# A nanobody against DNA polymerase III subunit delta

The starting design is a 112-residue nanobody that sits against helices and loops of DNA polymerase III subunit delta from Alphaproteobacteria, using its framework as well as its three CDR loops.

Target sequence: MSELFSLVAELRRPRLLIRAARAGLQEYNRNRDLKRLTRLADAPSPDRALRLLIEEEARIEATRKAGEAGYSLSRHIELLIAMMGELRLLPRPNGA

Starting nanobody: EVQLVESGGGLVQAGGSLRLSCVASGIDLEDHPMAWYRQPPGNERDWVATIEGPNPYYADSVKGRFTVSRDNAKNTLYLQMNSLEPEDTATYYCWDSDENIWGQGTLVTVSS

This is the structural model for those sequences.
Amino acid sequence: MSELFSLVAELRRPRLLIRAARAGLQEYNRNRDLKRLTRLADAPSPDRALRLLIEEEARIEATRKAGEAGYSLSRHIELLIAMMGELRLLPRPNGA
Amino acid sequence: EVQLVESGGGLVQAGGSLRLSCVASGIDLEDHPMAWYRQPPGNERDWVATIEGPNPYYADSVKGRFTVSRDNAKNTLYLQMNSLEPEDTATYYCWDSDENIWGQGTLVTVSS
């Protein structure tokens, strides 16, 4: 059972961010995008990738809520795209 | 009823090759993600490889040795395993993302 589905399902983010991420999902390519987003030499397993992305997304979300000047909207959207893309590659819990 | 059936497992010496097949019935495979996982004796299932559309992805431990592919005309997912090592010993399962189902598995034993 992956707690990852619960963590992602419980996210509360502005609807505009979620809509933008869904729009970008069609062009997501994990071989191209994950190395940059996770800073790993190779794309990790979907489970490991999603765990790293959740951590980084939480950090950037904190900067958004705090109004920090370093907040990057484009990076936040990229993280959400990758999270949605990796979630599709994970077996879902049976019968929840 | 949607089913996945793995085959092609067996006993092979280290350095050998095997080709696993996963035949789907009740669905067309098309382009949705499908994956191979393996469960070594006494351990949890580990990700091996995924194919999404034409794009394969591999765990580091099998990259360069294993190839995942799909033949939609035969409704079959394949895993070509080369340069097998004793650490590859496991039950191999295929998984379909759309139906979120597993096959029953096929055992691969690699002896040194």

All structures and binding effects described here are predicted by computer, and none is measured. Residues are numbered sequentially along each chain, without an antibody numbering scheme.

The binder's Pro33, Tyr37, Trp95 and Trp102 gather around the target's Leu89, Leu90 and Pro91. On either side, binder Glu52 pairs with target Arg88, while binder Ser97 and Asn100 hold target Arg92. Elsewhere, binder Tyr57 rests on target Arg30 and Asn31, and the framework's Trp47, Asp60 and Lys63 face the target stretch from Asp42 to Pro46.

Each mutant is made from the template, meaning the best design so far.

## CDR2 and CDR3 at the target's arginines

Binder Thr50 grazes target Leu89, while Asn100 lies against target Arg92 and hydrogen-bonds to its backbone. Which binds more tightly, Thr50Tyr/Asn100Thr or the template?

The template, by a wide predicted margin. The mutant has no reliable placement on the target. Threonine may be too short for the backbone bond, or tyrosine too bulky, but their effects cannot be separated.

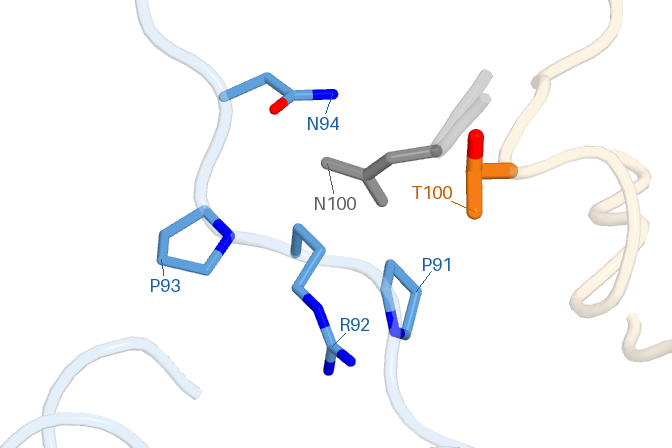
Asn100Thr near target Pro91, Arg92 and Pro93, with the old side chain gray, the new one orange and target residues blue. Dashes in these pictures mark polar contacts in a single prediction; a bond that most other predictions lack is treated as absent in the text.

Suppose binder Glu99, which only brushes target Arg92, is shortened. Would Glu99Asp be an upgrade?

No, it is a predicted downgrade, and the template stays. Asp99 still brushes Arg92, and binder Ser97 gains a hydrogen bond to the backbone of target Arg88. These contacts do not explain the loss.

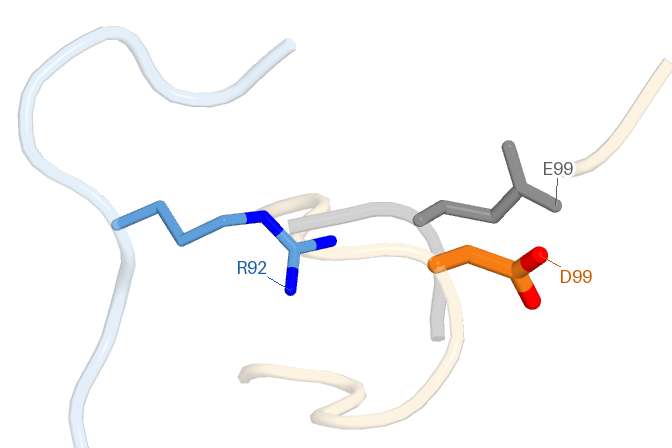
Glu99Asp beside target Arg92.

Binder Tyr57 leans on target Arg30 and Asn31. How does Tyr57Glu alter the interaction?

The modelled interaction is greatly diminished, and no convincing complex emerges. An acid might seem a natural partner for Arg30, but its charge apparently cannot replace what the neutral, polar tyrosine supplies.

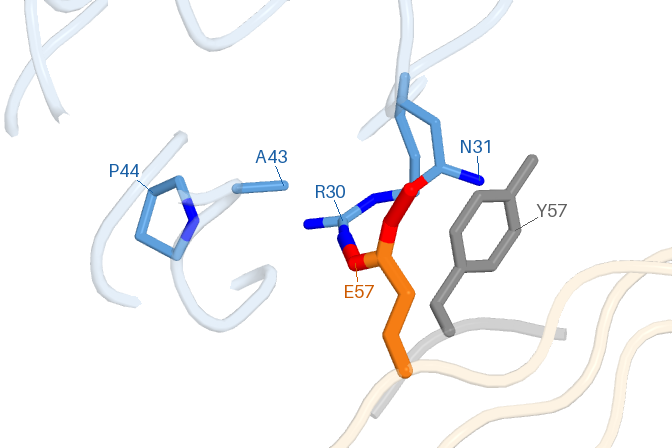
Tyr57Glu with target Arg30, Asn31, Ala43 and Pro44.

Binder Glu52 forms a salt bridge with target Arg88. Is Glu52Asp a gain, a loss or neutral for binding?

A predicted gain, and this mutant becomes the template. Asp52 keeps the salt bridge, and binder Pro33 now also meets Arg88. The shorter acid may draw the arginine closer to the binder's surface.

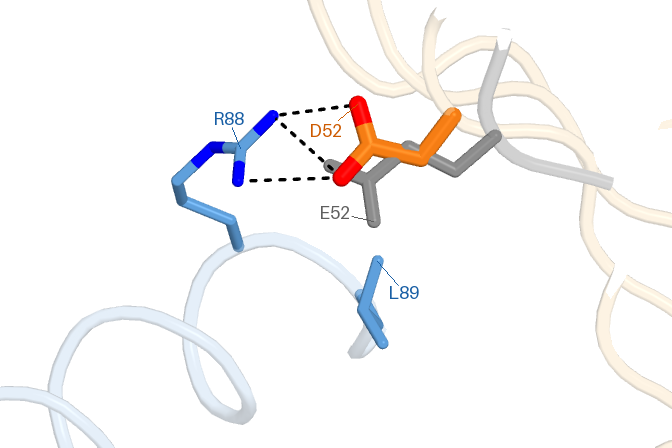
Glu52Asp beside target Arg88 and Leu89.

## CDR1 and its neighbouring loops

Binder Met34 has no lasting contact with the target. Is Met34Asn likely to strengthen binding?

No, it is predicted to be about neutral, so the template keeps methionine. Asn34 also stays out of contact, which probably explains why the added polarity matters little to the interface.

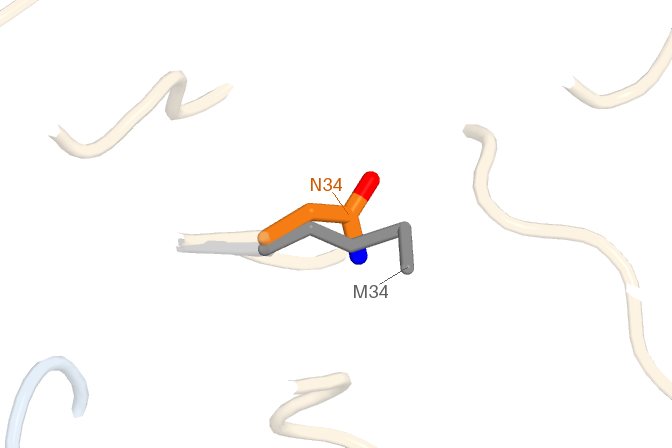
Met34Asn, with no target residue close enough to draw.

Binder Ser97 makes a backbone hydrogen bond with target Arg92. Does Ser97Thr make the nanobody bind better?

No, computed binding is far worse, and the binder's position becomes uncertain. Threonine keeps the hydroxyl but adds a methyl branch, which may crowd this part of CDR3 or shift its backbone.

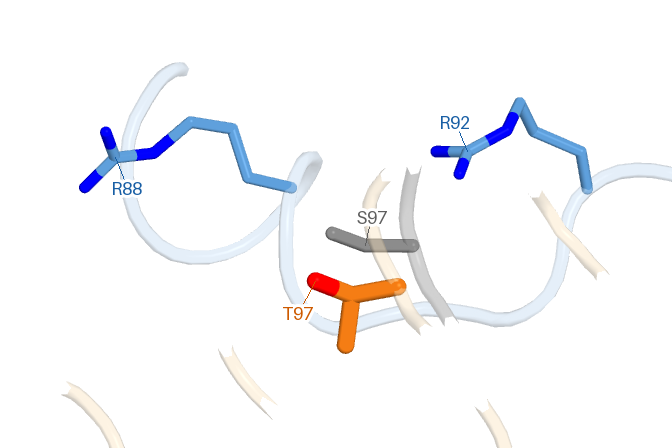
Ser97Thr with target Arg88 and Arg92.

Tyr57Arg puts a positive charge where the binder's ring meets target Arg30 and Asn31. Does the mutant or the template bind more tightly?

The template is predicted to bind far more tightly, and the mutant yields no dependable complex. Repulsion from Arg30 could contribute, but glutamate also fares badly, suggesting that this site dislikes either charge.

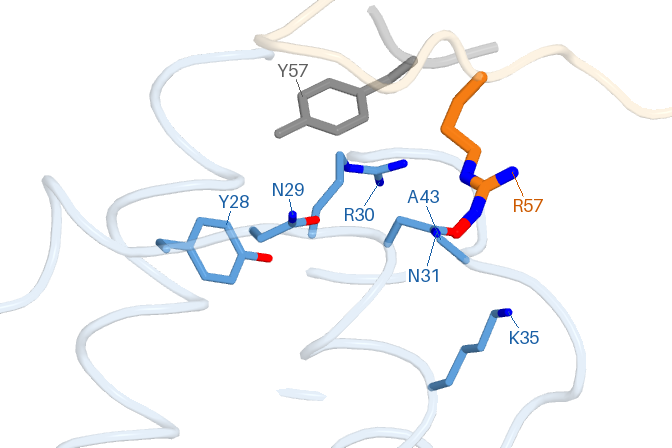
Tyr57Arg among target residues including Asn29, Arg30, Asn31 and Lys35.

Binder Pro33 nestles against target Arg88 and Leu89, and Thr50 just reaches Leu89. Would swapping in Pro33Trp/Thr50Tyr be an upgrade?

No, it is a large predicted downgrade, with no clear binding arrangement. Two big rings may overfill the space around Leu89. Both mutants carrying Thr50Tyr fare badly, though neither isolates its effect.

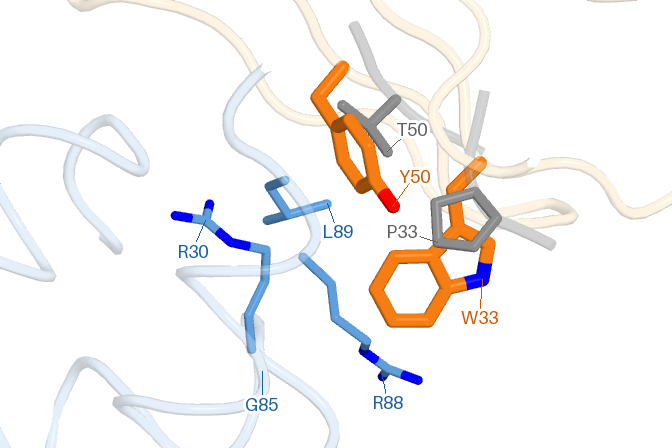
Pro33Trp/Thr50Tyr with target Arg30, Gly85, Arg88 and Leu89.

Binder Asp52 holds the salt bridge to target Arg88. What does Asp52Pro do to the interaction?

It sharply diminishes the predicted interaction, leaving no trustworthy contacts to inspect. Proline removes the charge that glutamate and aspartate share, and it also restricts the backbone. Either could be responsible.

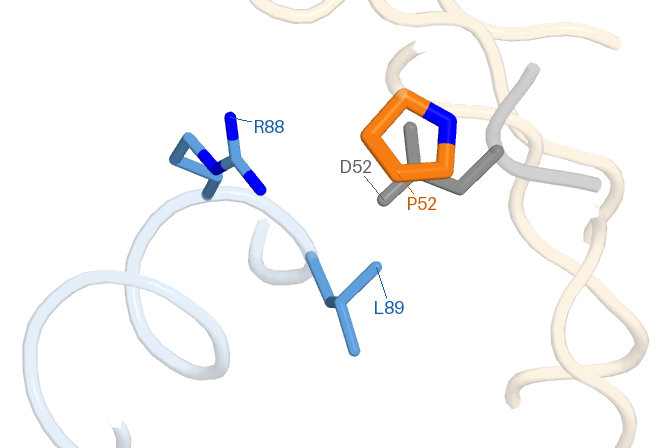
Asp52Pro beside target Arg88 and Leu89.

Binder Asp31 sits in CDR1 without a regular partner on the target. Does Asp31Asn count as a gain, a loss or neutral?

Neutral, by prediction, and the swap is not kept. Asn31 finds no partner either, so this charge seems to matter little.

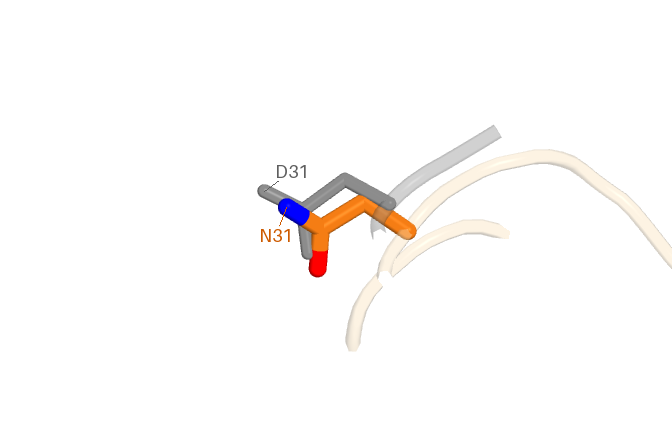
Asp31Asn, with no target residue within drawing distance.

## CDR3 around target Arg92

Binder Asp28 in CDR1 makes no persistent target contact, while Asp98 in CDR3 has a backbone hydrogen bond with target Arg92. Is Asp28Thr/Asp98Glu likely to strengthen binding?

Yes, stronger binding is predicted, and both swaps join Asp52 in the template. Thr28 remains out of contact, and Glu98 only skims Arg92. The contacts offer no explanation for the gain, and neither swap can be credited alone.

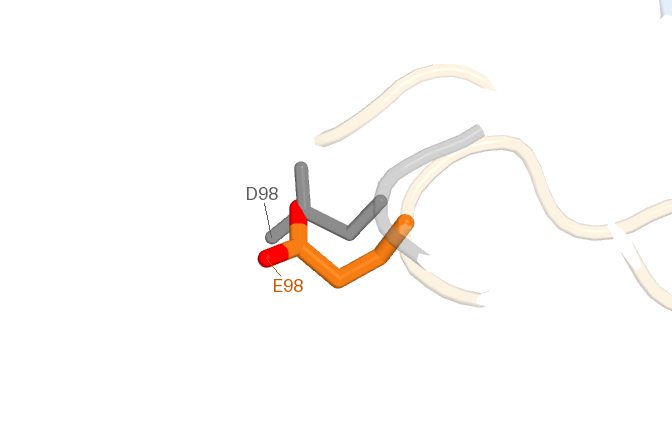
Asp98Glu, with no target residue near enough to show.

Binder Asn100 rests against target Arg92 and hydrogen-bonds to its backbone. Does Asn100Ala improve binding?

No, predicted binding falls steeply, and the mutant has no well-defined place on the target. Alanine's methyl group cannot form hydrogen bonds, which suggests that the asparagine amide is an important anchor.

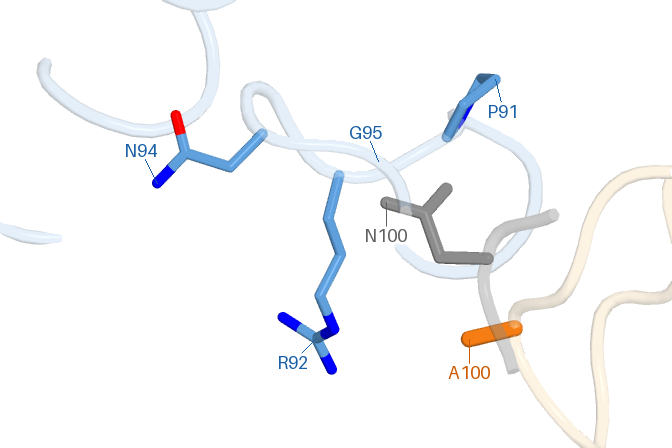
Asn100Ala with target Pro91, Arg92, Asn94 and Gly95.

## CDR2 around target Arg30 and Asn31

Binder Pro56 lightly touches target Asn31, and Tyr57 lies across Arg30 and Asn31. Between Pro56Ile/Tyr57Leu and the template, which binds more tightly?

The predictions strongly favor the template and leave the mutant's placement unresolved. Losing proline may loosen CDR2, while leucine offers only hydrocarbon to a polar patch. Either swap, or both, could be the cause.

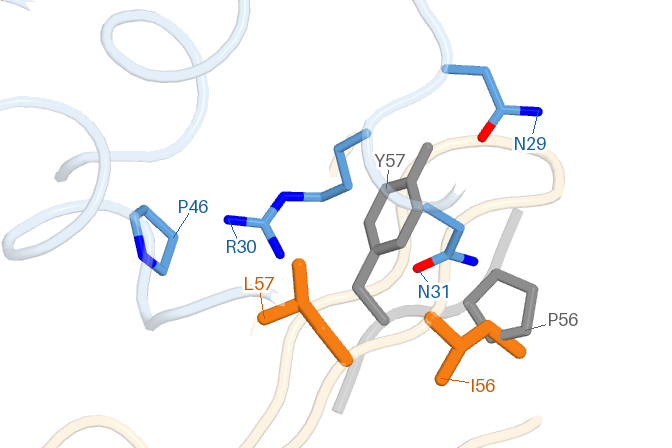
Pro56Ile/Tyr57Leu with target Asn29, Arg30, Asn31 and Pro46.

Suppose Tyr57Ser replaces the binder's ring against target Arg30 and Asn31 with a small polar side chain. Would that be an upgrade?

Yes, it is a predicted upgrade and becomes the template. Ser57 both touches Arg30 and hydrogen-bonds to it, and binder Pro56 gains a backbone hydrogen bond with Asn31. In the framework, Trp47 reaches target Pro44, and Lys63 regains the starting design's salt bridge to target Asp42, while Asp60 stops pressing against that same acid. A smaller residue that keeps a hydroxyl may let this whole face settle more snugly.

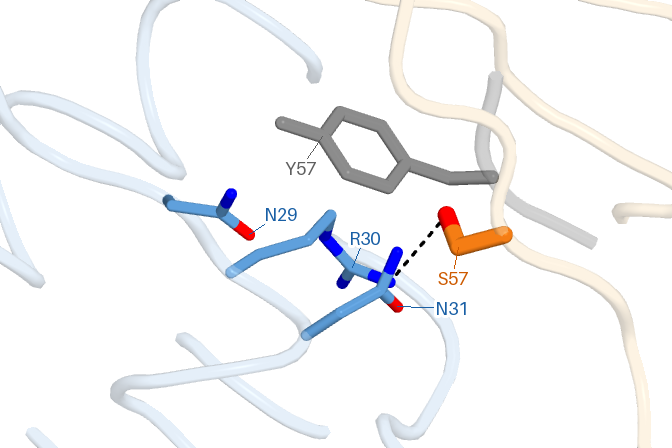
Tyr57Ser beside target Asn29, Arg30 and Asn31.

Binder Ser57 touches and hydrogen-bonds to target Arg30, and Asn100 holds target Arg92 by its backbone. How does Ser57Gly/Asn100Lys change the interaction?

The computed interaction is much weaker, with no credible bound arrangement. Both hydrogen-bonding side chains are replaced, and lysine brings a positive charge near Arg92. These are plausible causes, though each swap's share is unknown.

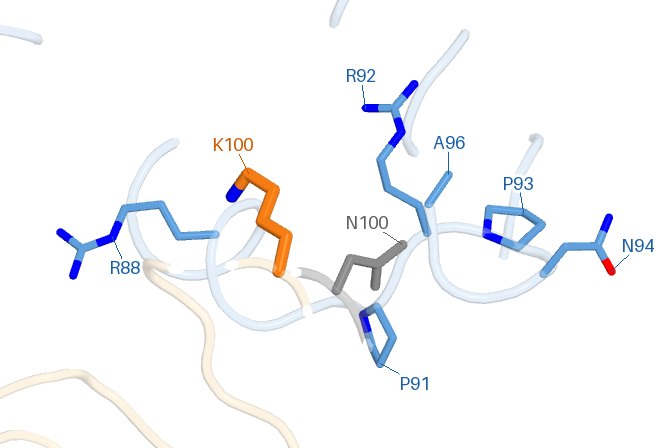
Asn100Lys among target residues including Arg88, Pro91, Arg92 and Pro93.

Ser57Ala removes just the hydroxyl from the binder residue that hydrogen-bonds to target Arg30. Is that a gain, a loss or neutral?

A large predicted loss, so serine stays. Ala57 makes only glancing contact with target Arg30 and Asn31, and binder Trp47 loses target Pro44. Small size alone appears insufficient. Serine and tyrosine, which fare best here, are both neutral and carry a hydroxyl, although only serine shows the hydrogen bond.

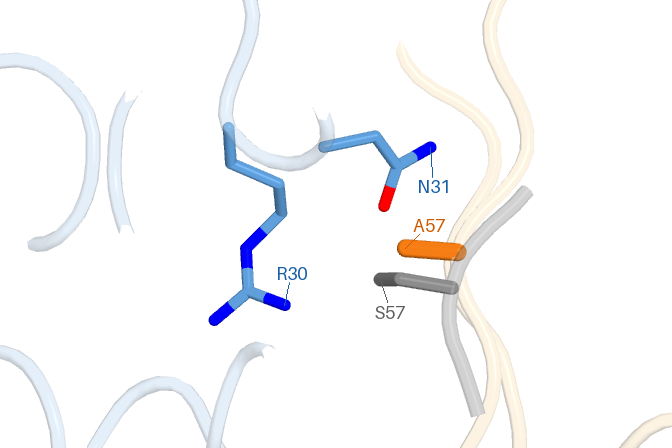
Ser57Ala beside target Arg30 and Asn31.

## The interface as a whole

The best design carries Asp28Thr/Glu52Asp/Tyr57Ser/Asp98Glu. It is predicted to bind far better than the starting nanobody, and its interface is modelled with confidence.

Final sequence: EVQLVESGGGLVQAGGSLRLSCVASGITLEDHPMAWYRQPPGNERDWVATIDGPNPSYADSVKGRFTVSRDNAKNTLYLQMNSLEPEDTATYYCWDSEENIWGQGTLVTVSS

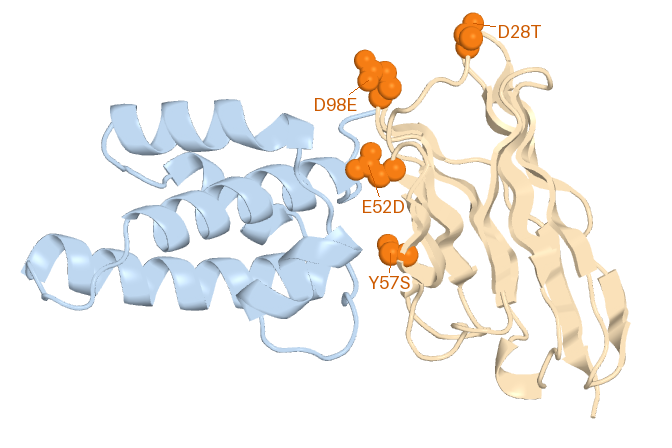
The final complex, with the target pale blue, the binder pale orange and the side chains that differ from the start as orange spheres.

What does this target want from a binder?

The predictions favor a hydrophobic centre flanked by closely fitted polar contacts. Binder Pro33, Tyr37, Trp95 and Trp102 cover target Leu89 to Pro91, Trp47 covers target Pro44 to Pro46, and Lys63 pairs with target Asp42. Their importance is inferred from the structure, since none is swapped alone.

At binder position 52, the predictions favor an acid, preferably aspartate. Its salt bridge to target Arg88 may not be the whole reason, because in the final complex Asp52 rests on Leu89 instead. Position 57 does best with serine, a small hydroxyl-bearing partner for target Arg30. Facing target Arg92, the favored residues are Ser97 and Asn100, with glutamate preferred to aspartate at 99. Binder Thr28 and Glu98 are supported only as a pair, and asparagine at 31 or 34 changes little.

The predictions argue against a charge or alanine at binder position 57, proline at 52, a branched side chain at 97 and loss of the amide at 100. Large rings at 33 and 50 also look best avoided, though that evidence comes only from combined swaps.